Antibody replacements against the Rho RNA-binding domain

The target was the RNA-binding domain of transcription termination factor Rho 1 from Ehrlichia chaffeensis.

Target sequence: AAIGGGVVEILSDGFGFLRSPEANYAASGDDVYISAGQIKKFNLRTGDIVSGEIRAPSEKERYFTLVKAHSINFTD

Starting antibody Fv, numbered sequentially along each chain: VH: QVQLQQWGAGLLKPSETLSLTCAVYGGSVSSASLSWIRQPPGKGLEWIGEITRSGRLLYNPSLKSRVTMSVDTSKNQFSLKVSSVTAADTAVYFCAREARRRTLTVVWGKGTTVTVSS VL: QSVLTQPPSASGTPGQRVSISCSGSSSNGDGLLVWWYQQLPGTAPKLLIFDNDKRPSGVPDRFSGSKSGTSASLAISGLRSEDEADYYCAAIDIDETDYVFGTGTKVTVL

Predicted starting complex, target first:
């Protein structure tokens, strides 16, 4: 499984992204989608620093997707 | 400040290959999302495709069979080719660069007019 | 092929508020991202709004974006003569790769 990370940004609709402005979060290089369900499950907030398992996009998808959070703000 | 300079042949005959190049100044092709967009005369904007920050190529499905995009990191340039052109490919073609750091920065080239004779 | 529909035109007098709609269809309203662009005559488009309601640096706060489900809106408050331009929405559904432009709206300042 691929590992990715970034800084959480939650949009007004309730879903969000892990923003990866530089190569600091090397697994994908692209932003990672976070569903509204996962934001609720892990109680994520904008500004949280997350690393975890990511899934590569299928040919019909644009973004990597967060599957499981391993650490939030360097804990867990 | 990032600037884009674009060029390529502006007059083509049907069946030829359109080839356009976009050079990036004040930034890197490797740190950004790179796009091509076109606008037929008097009409709206049409997305052609994107090269993501990780290098993934995404294409407009209606054009995908005829479109190739590439990056030349040594020259800090990215390119578009459209094969088998027809009059329907007549348009102004724009390159664009998007970078996300703390804030989003988007820059467009000035456009290249391409005319395909009928 | 997705279509984002905008009114072909909108108008107002200086100082008024003008709103431009952008609508498409989606079986899942979760995950739609919307951008707005201004295109002055003879120029390349300029980004006004990204990620539904965010403004890039340098875009005045009289431009605002909003989104509800598959419908989005750009509002221009305090309309000025220099706002006379074509305006395009664009969108991505997270579950698709396509970036789709709207049909465009010509704003006239009376």
């Amino acid at each position: 499984a691929a590992i990715g990370g970034g800084v959480v940004e939650i949009l007004s609709d309730g879903f969000g992204f892990l923003r990866s402005p530089e190569a600091n979060y090397a697994a994908s290089g692209d932003d990672v989608y976070i569903s509204a369900g996962q934001i609720k499950k892990f109680n994520l907030r904008t500004g949280d620093i997350v690393s975890g398992e990511i899934r590569a996009p299928s040919e019909k998808e644009r973004y990597f997707t967060l599957v499981k959070a391993h650490s939030i703000n360097f804990t867990d | 400040q990032v600037q884009l300079q674009q060029w390529g042949a502006g007059l083509l005959k049907p069946s030829e290959t359109l080839s356009l190049t976009c050079a990036v100044y004040g930034g890197s092709v490797s740190s950004a999302s790179l796009s091509w967009i076109r606008q037929p005369p008097g009409k709206g904007l049409e997305w052609i495709g994107e090269i993501t920050r990780s290098g993934r190529l995404l294409y407009n499905p209606s054009l995908k069979s005829r479109v190739t995009m590439s990056v030349d990191t040594s020259k800090n340039q990215f390119s578009l080719k459209v094969s088998s052109v027809t009059a329907a490919d007549t348009a102004v073609y724009f390159c664009a660069r998007e970078a996300r750091r703390r804030t989003l920065t988007v820059v467009w080239g000035k456009g290249t007019t391409v005319t395909v004779s009928s | 092929q997705s279509v984002l529909t905008q009114p072909p035109s909108a108008s107002g007098t200086p100082g008024q508020r003008v709103s431009i709609s952008c609508s498409g269809s989606s079986s899942n309203g979760d995950g739609l991202l919307v951008w707005w662009y201004q295109q002055l005559p003879g120029t390349a488009p300029k980004l006004l709004i990204f990620d539904n309601d965010k403004r890039p640096s340098g875009v005045p706060d009289r431009f605002s974006g909003s989104k509800s489900g598959t419908s989005a809106s750009l509002a221009i408050s305090g309309l000025r003569s220099e706002d006379e331009a074509d305006y395009y929405c664009a969108a991505i559904d997270i579950d698709e790769t396509d970036y789709v432009f709207g049909t465009g709206t010509k704003v006239t300042v009376l």

All structures and binding outcomes described here were predicted by a model, not measured.

1. With light I94L/E96S/Y99I, predicted binding was probably reduced. Light Leu94 kept the isoleucine's contacts with target Tyr33 and Tyr63 and added Phe15. Light Ser96 made a backbone hydrogen bond to target Lys60, and light Ile99 settled against target Arg62. However, heavy Arg100 lost its salt bridge to target Asp31. The starting design remained the parent.

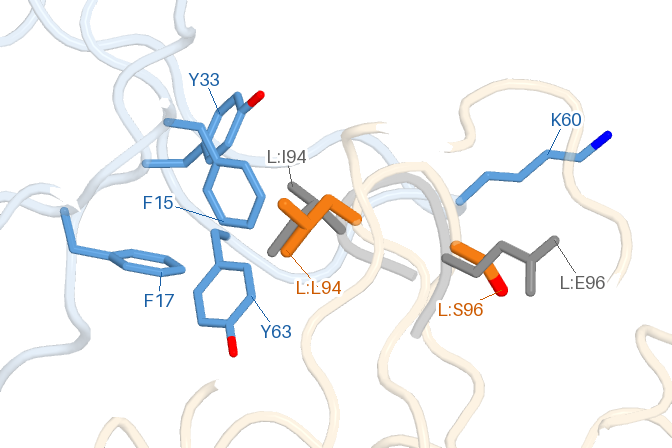
Light I94L/E96S, with old side chains in gray, new ones in orange, and target Phe15, Tyr33, Lys60 and Tyr63 in blue. The close-ups each come from a single predicted structure, whose polar contacts are dashed; the text follows the consensus of the predictions, so the two can differ.

2. Light K54R lowered predicted affinity sharply. Light Lys54, in CDR-L2, had formed a salt bridge with target Glu9. Arginine preserved the charge, but the mutant could not be placed reliably on the target, leaving the loss unexplained.

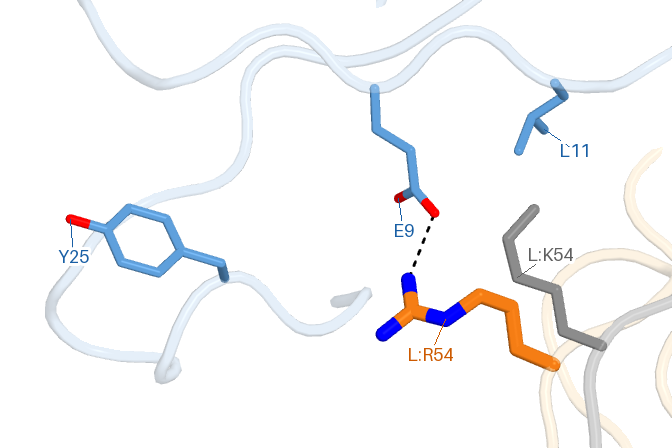
Light K54R with target Glu9, Leu11 and Tyr25.

3. Heavy R53Q with light I94L/T97S improved predicted binding. Heavy Gln53 gave up the arginine's salt bridge to target Asp31 but kept its backbone bond to Asp30. Light Leu94 reached target Phe15, and light Ser97 added a backbone bond to target Lys60. Fuller coverage of the aromatic patch may have helped, although I94L had brought no evident gain in mutant 1. This mutant became the parent.

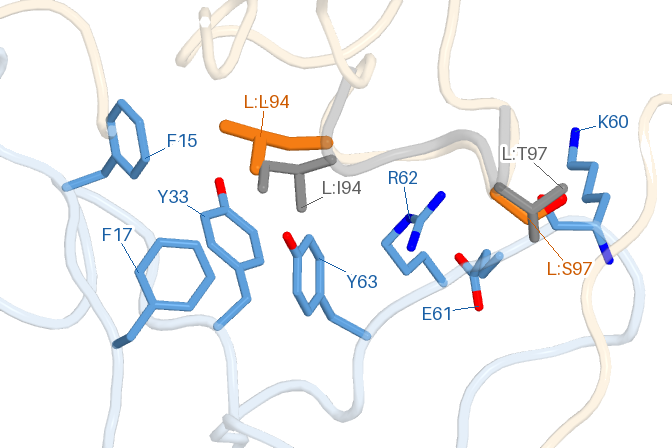
Light I94L/T97S with target Phe15, Tyr33, Lys60, Arg62 and Tyr63.

4. Predicted affinity fell steeply with heavy R100Y. Heavy Arg100, in CDR-H3, had lain against target Arg19 despite their like charges. Removing that apparent repulsion did not help, and the modelled complex was too uncertain to show why.

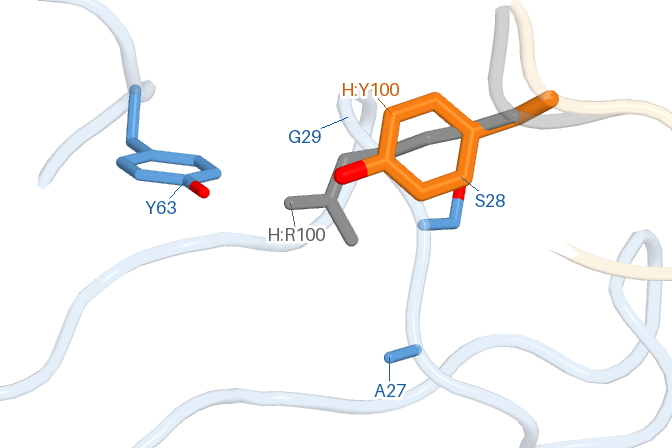
Heavy R100Y, with the parent overlaid on the new pose, and target Ala27, Ser28, Gly29 and Tyr63.

5. Light L94V greatly reduced predicted binding. Valine still met target Tyr33 and Tyr63 but lost the leucine's contact with Phe15, a ring that light Asp30 also left. The shorter side chain plausibly covered too little of the aromatic patch in this parent.

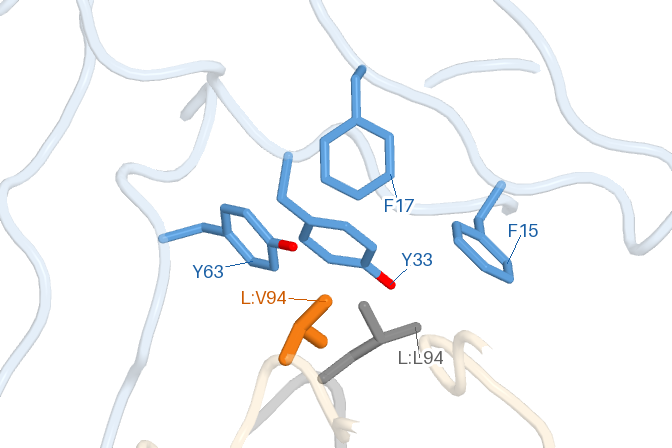
Light L94V with target Phe15, Phe17, Tyr33 and Tyr63.

6. Heavy S54R with light N28F/E96H caused a large fall in predicted affinity. In the parent, heavy Ser54 had hydrogen-bonded to target Asp30 and light Asn28 to target Tyr33, while light Glu96 only grazed the surface. Bulkier residues may have disrupted those bonds, but no dependable structure emerged to confirm it.

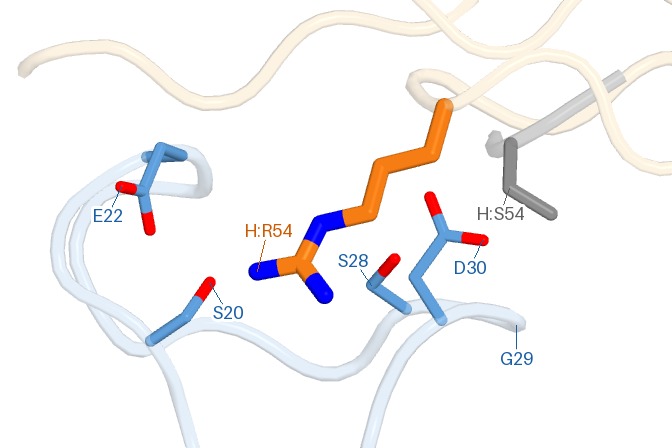
Heavy S54R with target Ser28, Gly29 and Asp30.

7. With light I92T/D93Y/E96S, predicted affinity rose. Light Thr92, in CDR-L3, retained the isoleucine's packing against target Arg62 and Tyr63 and added a hydrogen bond to Tyr63. Light Tyr93 and Ser96 made only glancing contact. In CDR-L1, light Leu32 now covered target Phe15, Tyr33 and Tyr63, while light Asn28 and Asp30 lost contacts there. A nonpolar partner may have suited those rings better, though no single replacement could be credited. This mutant became the parent.

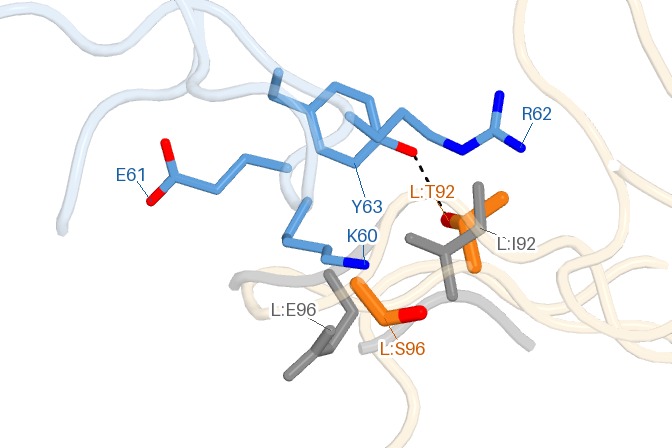
Light I92T/E96S with target Lys60, Glu61, Arg62 and Tyr63.

8. Light L32F/D53N/S96W left predicted binding much reduced. Light Phe32 merely brushed target Phe15, where leucine had engaged Phe15, Tyr33 and Tyr63. Light Asn53 lost a faint contact with target Ser12, and light Trp96 bonded to target Lys60 through the backbone. Poor fit of the rigid phenylalanine ring was a plausible cause, but was not tested alone.

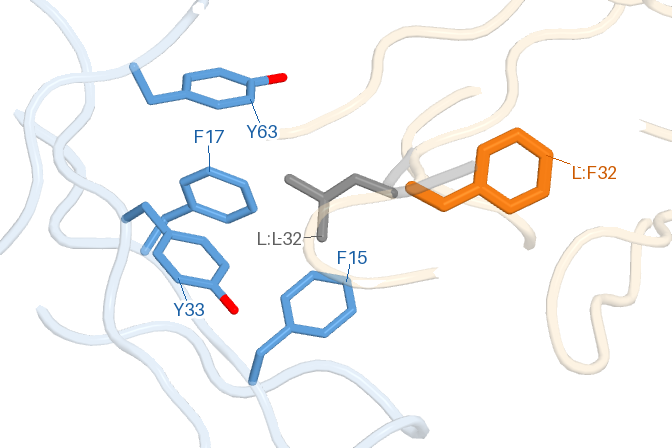
Light L32F with target Phe15, Phe17, Tyr33 and Tyr63.

9. Light G31L raised predicted affinity. Neither residue at this CDR-L1 position contacted the target steadily. Elsewhere, light Asp53 gained a hydrogen bond to target Ser12, and heavy Gln53 gained one to the backbone of target Gly29. Replacing flexible glycine may have steadied the loop, an effect the contacts could not establish. This mutant became the parent.

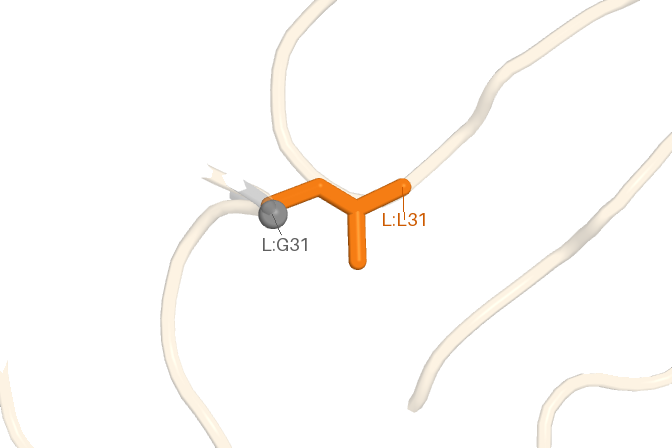
Light G31L, with no target residue near enough to draw.

10. Predicted binding was reduced by light D53H. The aspartate's hydrogen bond to target Ser12 disappeared, and histidine found no lasting partner. A carboxylate probably suited that serine better, although other contacts also shifted, including loss of the backbone bond between light Ser97 and target Lys60.

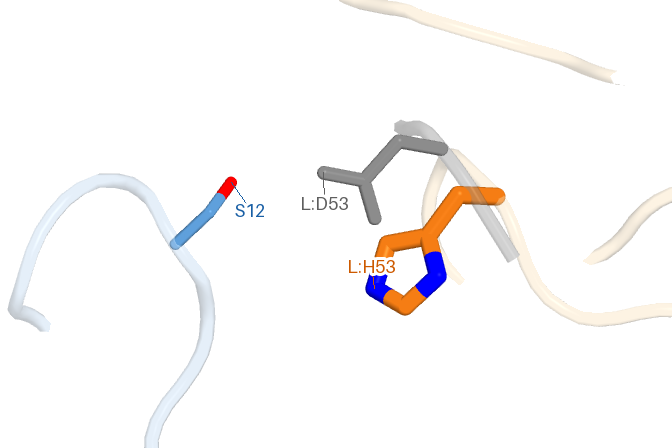
Light D53H with target Ser12.

11. For heavy T52R with light T92Q/S97E, predicted affinity fell. Heavy Arg52 turned a hydrogen bond with target Asp30 into a salt bridge, but brought positive charge close to target Arg62. Light Gln92 still bonded to target Tyr63 without packing against it, and light Glu97 lost the backbone bond to target Lys60. Together these costs may have outweighed the new bridge.

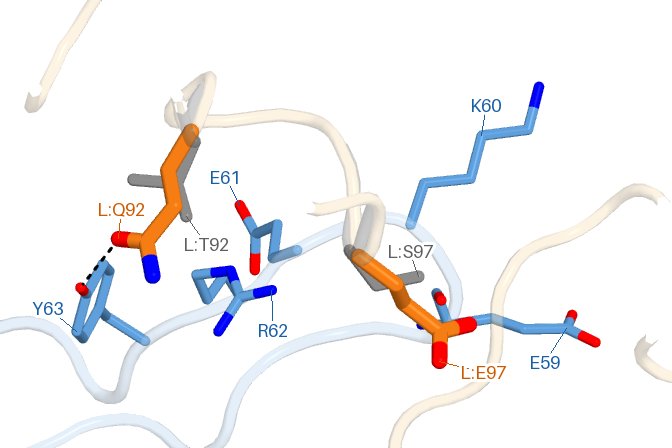
Light T92Q/S97E with target Lys60, Glu61, Arg62 and Tyr63.

12. Light D51Q/K54Y/S97Q left predicted binding essentially unchanged. Salt bridges from light Asp51 to target Arg19 and from light Lys54 to target Glu9 became hydrogen bonds, and the like-charge pairing of light Asp51 with target Glu9 vanished. Light Gln97 added bonds to the target backbone at Glu59 and Glu61. Gains and losses apparently balanced, and the parent was kept.

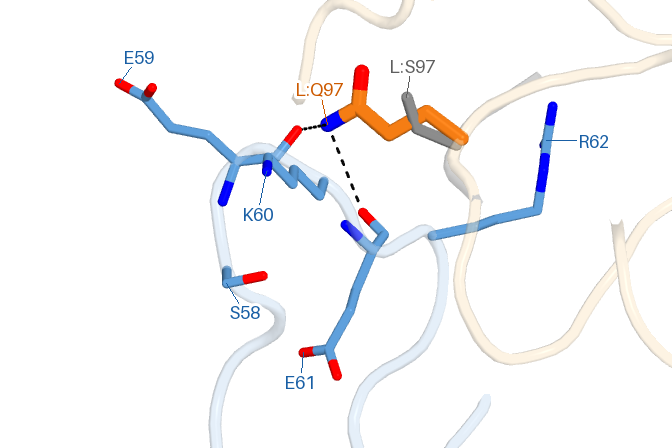
Light S97Q with target Glu59, Lys60, Glu61 and Arg62.

13. Heavy L58W reduced predicted binding. Leucine at this CDR-H2 position had rested against target Arg62, whereas tryptophan lay against Pro57 and Glu59. Nearby, heavy Arg56 lost its bonds to the target backbone at Ser58 and Glu61, suggesting that the large ring disturbed its neighbour.

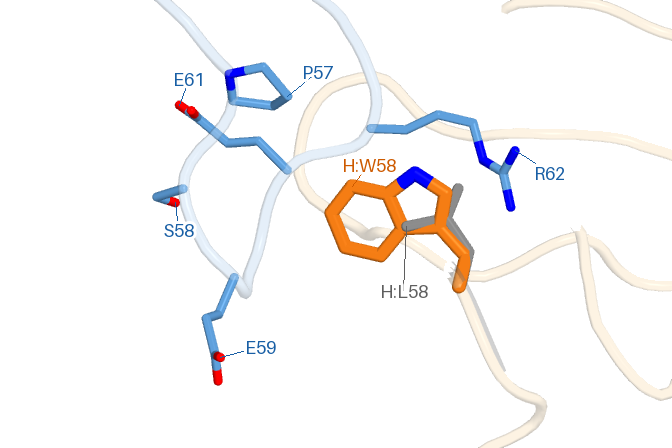
Heavy L58W with target Pro57, Glu59 and Arg62.

14. With heavy R101K and light L33Q/S97W, predicted affinity dropped sharply. Heavy Lys101, like the arginine, hardly reached target Glu22. Light Gln33 gained hydrogen bonds to target Arg19 and Tyr63 but lost the leucine's contact with Phe15, while light Trp97 traded the backbone bond to target Lys60 for packing. A polar amide on the aromatic patch may have been costly, though its effect was not isolated.

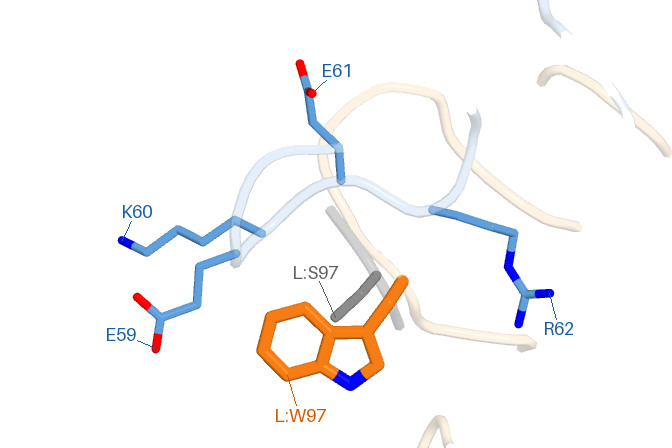
Light S97W with target Glu59, Lys60, Glu61 and Arg62.

15. Predicted binding was about the same with light T92I/S97T/D98A. Light Ile92 kept the packing but lost the hydrogen bond to target Tyr63, light Thr97 lost the backbone bond to target Lys60, and light position 98 remained peripheral. Neither bond therefore seemed essential in this combination. The parent was retained.

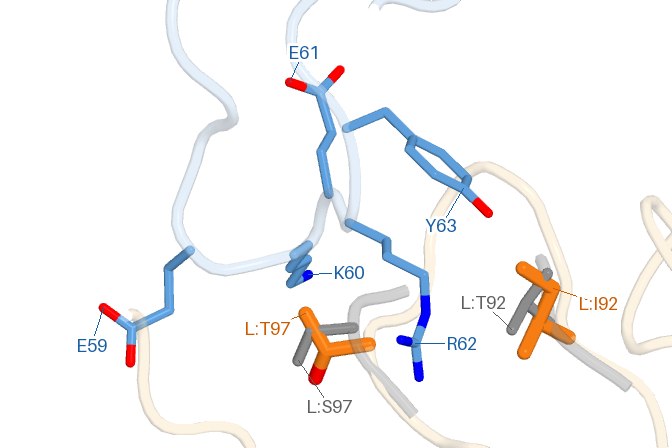
Light T92I/S97T with target Lys60, Arg62 and Tyr63.

16. Heavy L58I left predicted affinity roughly level. Isoleucine lay against target Arg62 as leucine had, suggesting that either medium-sized aliphatic side chain fitted where tryptophan had not. The replacement was not carried forward.

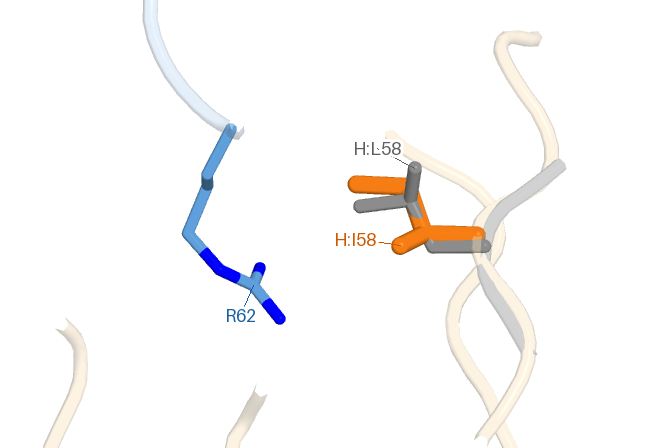
Heavy L58I with target Arg62.

The best design was mutant 9, carrying heavy R53Q and light G31L/I92T/D93Y/I94L/E96S/T97S. Its predicted binding was greatly improved over the start, and its interface was modelled with confidence.

Final sequence: VH: QVQLQQWGAGLLKPSETLSLTCAVYGGSVSSASLSWIRQPPGKGLEWIGEITQSGRLLYNPSLKSRVTMSVDTSKNQFSLKVSSVTAADTAVYFCAREARRRTLTVVWGKGTTVTVSS VL: QSVLTQPPSASGTPGQRVSISCSGSSSNGDLLLVWWYQQLPGTAPKLLIFDNDKRPSGVPDRFSGSKSGTSASLAISGLRSEDEADYYCAATYLDSSDYVFGTGTKVTVL

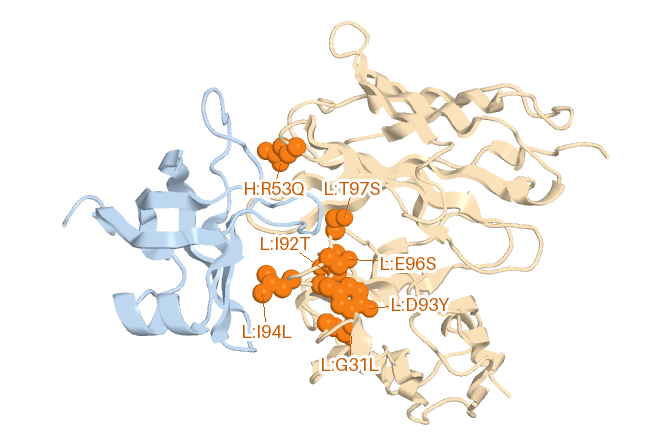
The final complex, with the target in pale blue, the antibody in pale orange and side chains that differ from the start as orange spheres.

Overall, the predictions favored aliphatic cover for target Phe15, Phe17, Tyr33 and Tyr63, supplied by leucines at light 32, 33 and 94. Behind this contact surface, leucine was preferred to glycine at light 31. Around target Arg62, they favored a design with acidic heavy Glu50, leucine or isoleucine at heavy 58, and threonine or isoleucine at light 92. Heavy Arg56 and the backbones of light Ser96 and Ser97 held the same target loop.

The polar contacts of the best design joined heavy Thr52, Gln53 and Ser54, all neutral, to target Asp30, heavy Arg100 to target Asp31, and light Asp53 to target Ser12. Light Asp51 and Lys54 complemented target Arg19 and Glu9, although neutral hydrogen-bonding partners were tolerated in one combination.

The predictions argued against valine at light 94, histidine at light 53, arginine at light 54, tryptophan at heavy 58 and tyrosine at heavy 100. Less certainly, because they came with other replacements, they disfavored phenylalanine at light 32, glutamine at light 33 and arginine at heavy 52 or 54.